User: The target is a DUF6314 domain-containing protein from Pseudooceanicola: MNLNDFEGIWALERQVSNAIGPDAVFAGHARFVQDEEGLILTEEGRMTIEGQVPMQGVRQYLWRQEGADIVVLFDDGRFFHRFHPDGTPEAGHDCAPDVYQVAYDFTAWPVWTARWQVVGPRKDYLMTSRYTRA

The starting binder is a nanobody: EVQLQESGGGLVQAGGSLRLSCAASGSPLSSFNDGWYRQAPGKQREVVAVIATLGLTIYVDSVKGRFTISRDNAKNTVYLQMNSLKPEDTAVYYCNVGNVFFATEQEWGKGTLVTVSS

Modelled complex:
């Protein structure tokens, strides 16, 4: 696959399994829209943190094609991580004192998943996201 | 240890805007999930907005589309931009680091009063 295969609207379901705080669920959409250099990813939906009323959650990244890889940037253009969009790629992002690791699974395309493991002095959670065509 | 200083509260007419600031010292705010809470007279303190890691922002329904949380890491400051203010937004607004949702340790500011007149 390449960058353009992601374009459009995806239904997004996400679960947060938190070792040091409440669990959370999210349901919403991921929208990939073209810009001048690739795609803008916007995730928006309803987040329910255990013990709290539902709230709105928003997240945005920039996705860019570099050769066979996808490069993911934060919305201000800073580098986040890169991966090959095939099979079960893994990547990491160190933001001391925290460590972020992601495992993607594209083997059931167009259904795909991302699993983030986040560990730091004040963080210890697993976030699993499932994307399906809307 | 983190020390927090809120500012920017005051009296404003309905439909107006205010920007709250929470300056931190002692530790970088980027290491935390940061948030704004509010407490109206006779009510429990409630979440307003949270800025988490990886670019996630979270808003209570009553403020979504009107309030924006942001962070300036160079100034170690979290902001709450409040637009289209309503009388029901009247409350003392508190800055919080450690995020009551995800951490066991939290630091709170002393609060800043926002009064929205009709």
């Amino acid at each position: 696959m390449n960058l353009n295969d992601f374009e459009g609207i995806w239904a997004l379901e996400r679960q947060v399994s938190n070792a040091i705080g409440p669990d959370a669920v999210f349901a919403g959409h991921a929208r990939f829209v073209q810009d001048e250099e690739g795609l803008i990813l916007t995730e928006e939906g309803r987040m329910t943190i255990e013990g709290q009323v539902p709230m709105q959650g928003v997240r945005q990244y920039l996705w860019r094609q570099e050769g066979a890889d996808i490069v993911v940037l934060f919305d201000d253009g800073r580098f986040f991580h890169r991966f090959h969009p095939d099979g079960t790629p893994e990547a990491g992002h160190d933001c001391a004192p925290d460590v972020y690791q992601v495992a993607y699974d594209f083997t059931a395309w167009p259904v795909w998943t991302a699993r983030w493991q986040v560990v730091g002095p004040r963080k210890d959670y697993l976030m699993t996201s499932r994307y399906t065509r809307a | 240890e983190v020390q927090l200083q809120e500012s920017g509260g005051g009296l404003v007419q309905a439909g107006g805007s205010l920007r709250l600031s929470c300056a931190a010292s002692g530790s970088p705010l980027s290491s935390f999930n940061d948030g704004w809470y509010r407490q109206a007279p006779g009510k429990q303190r409630e979440v307003v907005a949270v800025i988490a890691t990886l670019g996630l922002t979270i808003y209570v329904d009553s403020v979504k589309g009107r309030f924006t949380i942001s962070r300036d890491n160079a100034k170690n400051t979290v902001y709450l931009q409040m637009n289209s203010l309503k009388p029901e937004d009247t409350a003392v607004y508190y800055c919080n680091v450690g995020n009551v949702f995800f951490a066991t340790e939290q630091e709170w500011g002393k609060g800043t009063l926002v009064t929205v007149s009709s």

Where do they meet?

Advisor: The binder's CDR2 runs along a target strand, pairing backbones with Q56 and V58, while its L54 rests against target F80 and Y100. CDR1 reaches target R122 and K123, and CDR3 touches I49, Q52, M55 and R122. Numbering is sequential along each chain and follows no antibody scheme. Every structure and outcome here is computed, not measured.

User: How does the affinity of F32Y/G55S/T57S/Y59R compare with the start?

Advisor: It is predicted to be lower. Binder Y32 adds a hydrogen bond to target R122, R59 adds one to target Q56, and the backbone pairing survives. S55 only brushes the target. These contacts don't explain the loss, and the starting design stays.

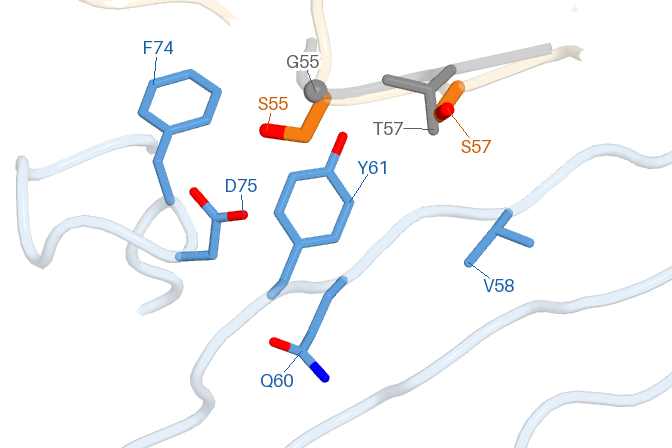
Binder T57S and G55S near target V58, Y61 and F74, with old side chains gray, new ones orange and target residues blue. These views use one predicted model apiece and draw its polar contacts as dashes; the text follows the consensus of the predictions, so the two can differ.

User: How would S31F change the interaction?

Advisor: The prediction is a much weaker one, with no reliable pose. Binder S31 hydrogen-bonds to target K123 through its backbone. Phenylalanine has the same backbone, so the likely trouble is fitting a bulky ring where serine sits.

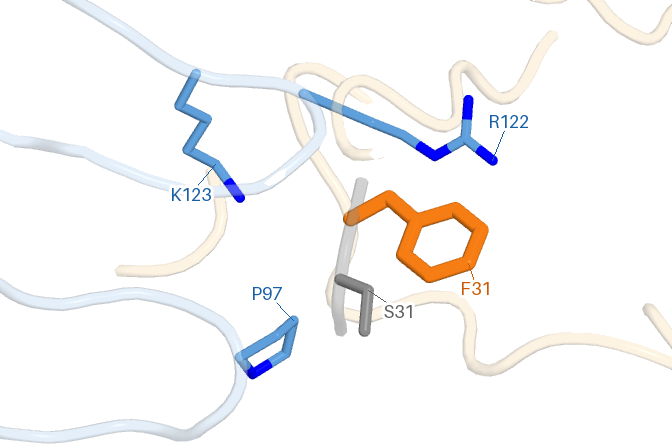
Binder S31F laid onto the earlier pose, near target P97, R122 and K123.

User: Tighter or looser after S31K/F32L/T53M/L54T?

Advisor: Far looser, as modelled, and the binder finds no settled position. The mutations replace residues touching target K123, R122, Y100 and F80. Methionine lacks the hydroxyl of binder T53, which hydrogen-bonds to target Y100, and threonine offers less greasy surface than L54. Any of the four could be responsible.

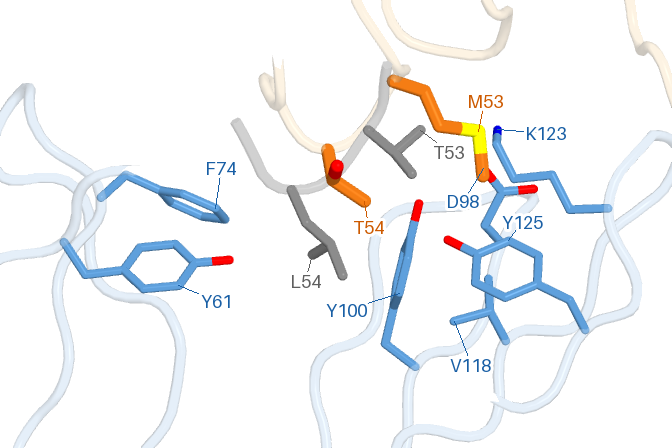
Binder L54T and T53M laid onto the earlier pose, near target Y61, Y100 and K123.

User: What affinity should I expect from T53P/F101I?

Advisor: Lower, by prediction. Binder P53 loses the hydrogen bond to target Y100 and hardly reaches it. I101 keeps target I49 but gives up Q52 and M55. Binder F102 picks up target V16, M47 and Y125, apparently without making up the difference.

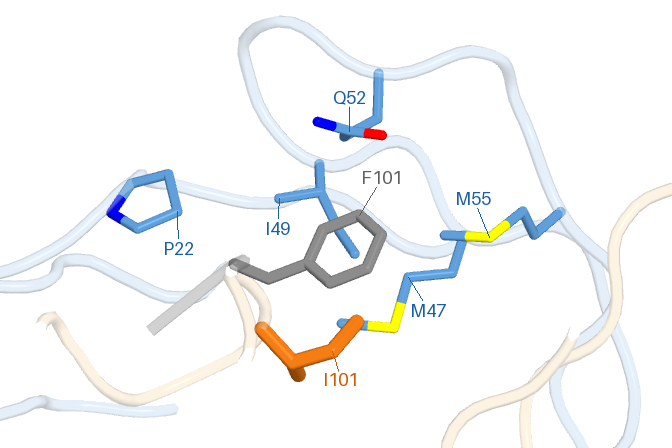
Binder F101I near target I49, Q52 and M55.

User: What does N33D/L54H/L56I/E105T do to the interaction?

Advisor: It is predicted to weaken it greatly, leaving no dependable pose. Binder L54 turns polar, L56 changes shape beside target M47 and G57, and T105 cannot keep the salt bridge to target R122. N33 only grazes the target to begin with. The blame can't be divided.

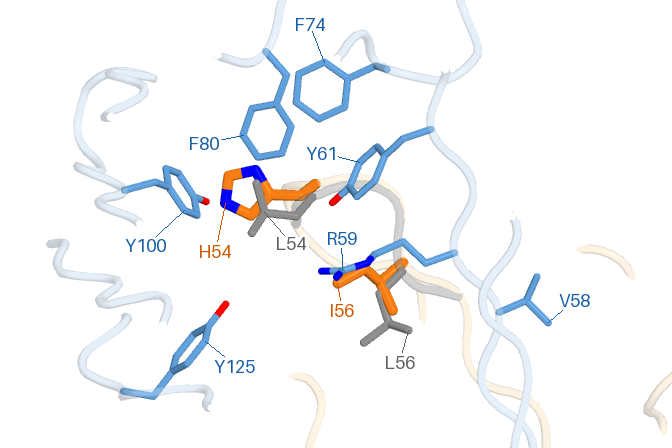
Binder L54H and L56I laid onto the earlier pose, near target R59, Y61, F80 and Y100.

User: Is S30G/L54S/L56E/F102D tighter or looser?

Advisor: Much looser in the prediction, again without a trustworthy pose. Binder S30 and F102 make only light contact, but both leucines lie against the target. Swapping them for a small polar residue and an acid plausibly strips away hydrophobic packing.

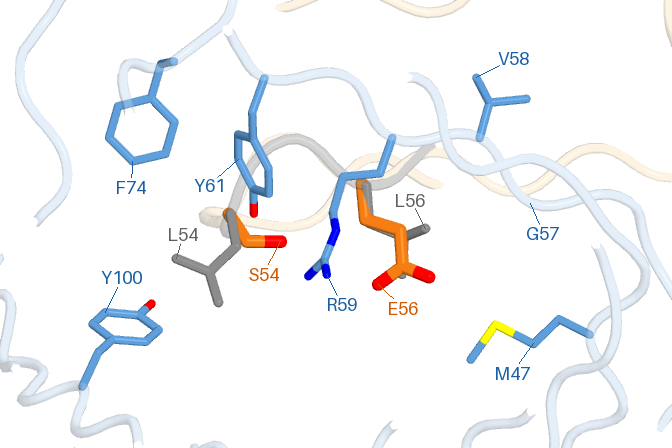
Binder L54S and L56E laid onto the earlier pose, near target M47, Y61 and Y100.

User: Suppose the only differences are I58V/F102V. How does affinity compare?

Advisor: Predicted affinity is roughly unchanged. The shorter binder V58 keeps target M55 but loses M47, and position 102 is peripheral before and after. The trimming seems tolerated, but the start remains the best design so far.

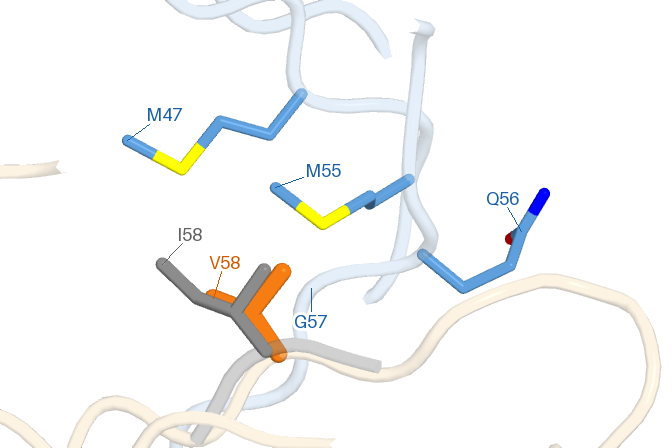
Binder I58V near target M47 and M55.

User: How would L29V/G55D/T57L/V100G affect the interaction?

Advisor: It is predicted to strengthen it. Where glycine only skims the surface, binder D55 lies against target F74 and forms a salt bridge with R78. L57 keeps the backbone pairing with target V58. V29 makes no steady contact and G100 very little, but nearby binder N99 gains target I20 and R122, and F101 gains V16. No single mutation can claim the credit, and all four carry forward in the best design so far.

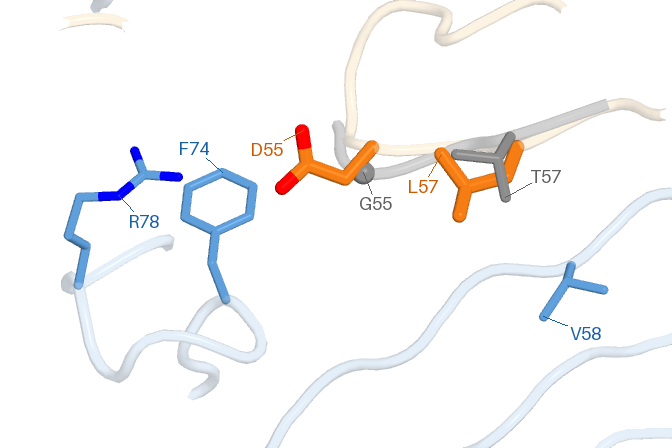
Binder T57L and G55D near target V58, F74 and R78.

User: From there, tighter or looser with F32Y/L56Y?

Advisor: Neither, really, as computed. Binder Y32 stays on target R122. Y56 keeps target M47, reaches F26 and R59, and hydrogen-bonds to R14. Binder S31 and G100 gain hydrogen bonds to target R122, while N99 loses I20 and F101 loses I49. Gains and losses may cancel, and neither mutation is kept.

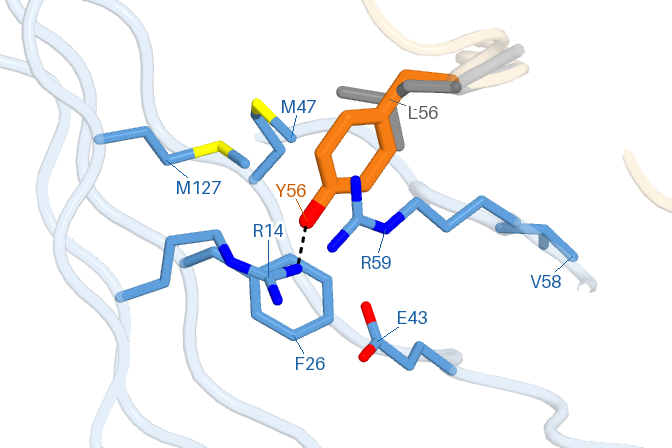
Binder L56Y near target R14, F26, M47 and R59.

User: How does L54Y/Y59K compare in affinity?

Advisor: It is predicted to be far lower, with no convincing pose. In the best design so far, binder L54 nestles among target F80, Y100 and W116, where tyrosine may be too large. Binder Y59 pairs with target Q56 through its backbone, but lysine there could also contribute.

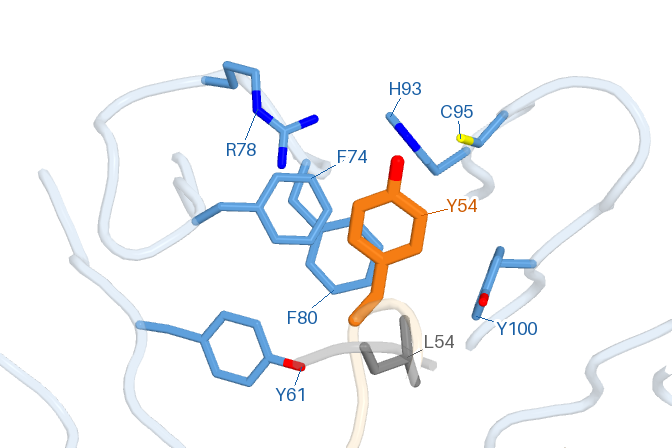
Binder L54Y near target Y61, F80 and Y100.

User: Would D55L change the interaction?

Advisor: Probably not, by the prediction. Binder L55 still lies against target F74, though the salt bridge to R78 goes, as does a hydrogen bond from binder T53 to target Y125. The bridge thus looks dispensable, at least when leucine covers that ring. D55 stays.

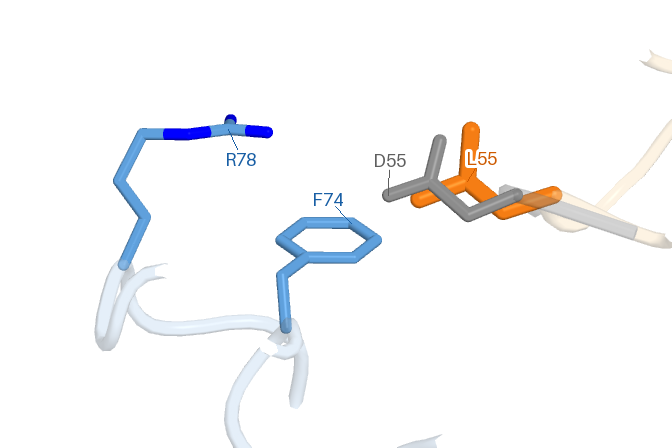
Binder D55L near target F74 and R78.

User: Tighter or looser with L54I/L57I?

Advisor: Looser, as modelled. Binder I54 keeps the same aromatic neighbors and the backbone hydrogen bond to target Y61, and I57 still pairs with target V58. Farther off, binder N99 loses target I20 and R122 and F101 loses A24, while F102 gains M47. Isoleucine's branching near the backbone may shift the fit, but the local contacts show no clear cause.

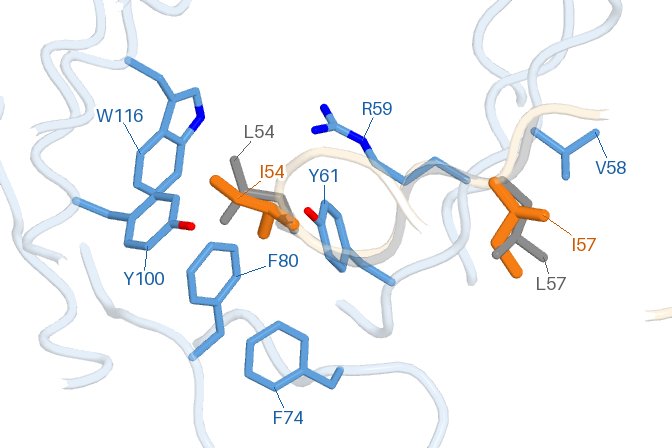
Binder L54I and L57I near target V58, Y61, F80, Y100 and W116.

User: And the affinity with I58L alone?

Advisor: It is predicted to be higher, so this becomes the best design so far. Binder L58 touches target M47 and M55 just as isoleucine does, and binder N99 loses target I20. The contacts don't account for the gain, though leucine's shape may fit the flexible methionines better.

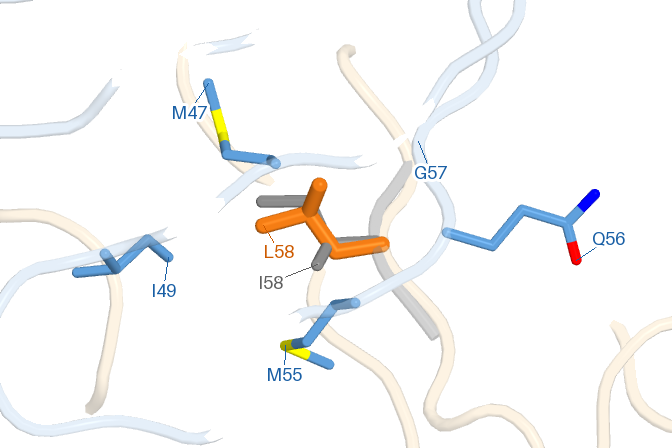
Binder I58L near target M47, I49 and M55.

User: What would G98Y/N99Y do to the interaction?

Advisor: Strengthen it, the prediction says. Binder Y98 only grazes target Q52, while Y99 takes over the contact with R122, where a ring can lie against arginine's flat end. Binder F101 gains target Y125, F102 gains P22, and E105 adds packing against R122, although F32 loses R122 and L56 loses V58. The pair may reseat CDR3, and both join the best design so far.

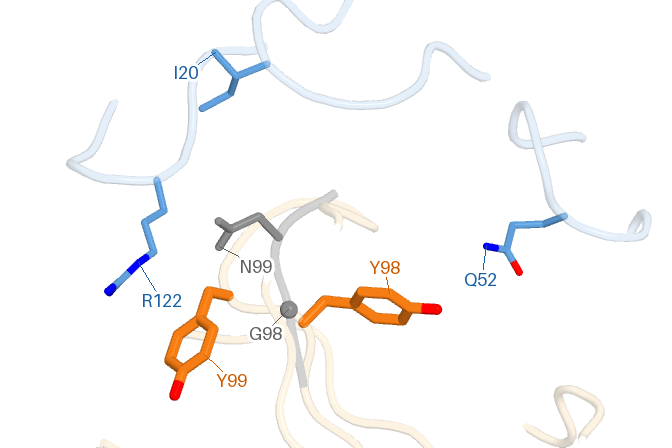
Binder N99Y and G98Y near target I20, Q52 and R122.

User: Tighter or looser after S31N/L54R/D55R/Y98L?

Advisor: Far looser in the prediction, and the pose shifts. Binder R54 leaves the aromatic pocket for a salt bridge with target D75. N31 and R55 have no steady contacts, and T53 loses target Y125, while L98 reaches target M55. A charge probably suits that pocket poorly, though the other mutations may share the blame.

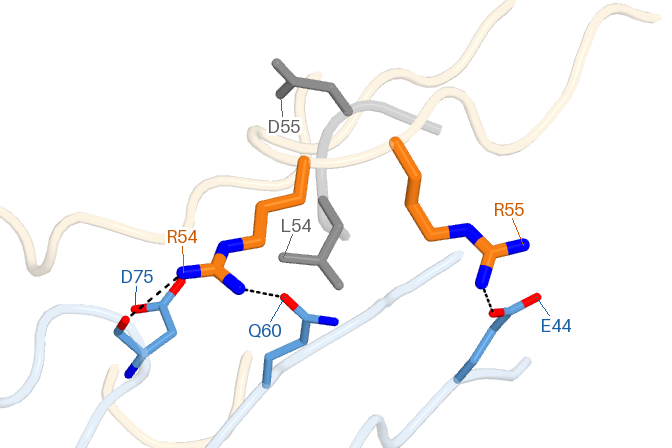
Binder L54R and D55R near target E44, Q60 and D75, with the old binder laid onto the new pose.

User: Which design is best overall?

Advisor: The one carrying L29V/G55D/T57L/I58L/G98Y/N99Y/V100G. It is predicted to bind far better than the start, with a confidently modelled interface.

Its sequence is: EVQLQESGGGLVQAGGSLRLSCAASGSPVSSFNDGWYRQAPGKQREVVAVIATLDLLLYVDSVKGRFTISRDNAKNTVYLQMNSLKPEDTAVYYCNVYYGFFATEQEWGKGTLVTVSS

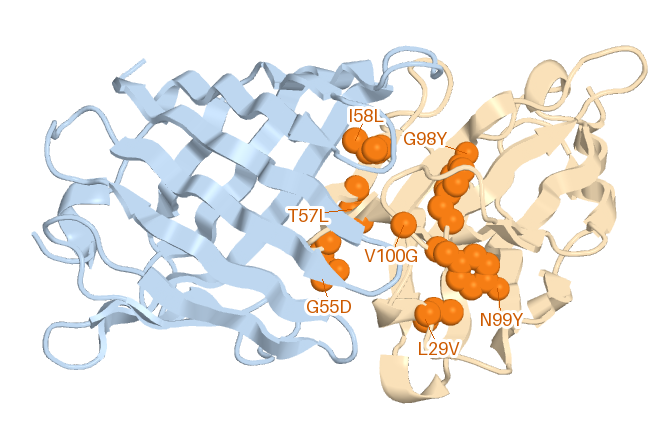
The final complex, with the target pale blue, the binder pale orange and the side chains that differ from the start as orange spheres.

User: What does this target want from a binder?

Advisor: The predictions favor a hydrophobic CDR2 whose positions 57 and 59 pair backbones with target V58 and Q56. They favor leucine at binder 54, against target F80, Y100 and W116, and at binder 58, against target M47 and M55. Binder 56 appears to accept leucine or tyrosine, and 55 either aspartate or leucine against target F74. Binder T53 supplies a hydrogen bond to target Y125.

In CDR3, the favored design has tyrosines at 98 and 99, phenylalanines at 101 and 102 over the patch around target I49, and Y99 and E105 against target R122.

Avoid a bulky residue at binder 31, where phenylalanine alone costs the pose. Be wary of replacing binder L54 or T53: every such mutant fares worse, though each also carries other mutations. Extra hydrogen bonds or salt bridges do not reliably improve predicted binding.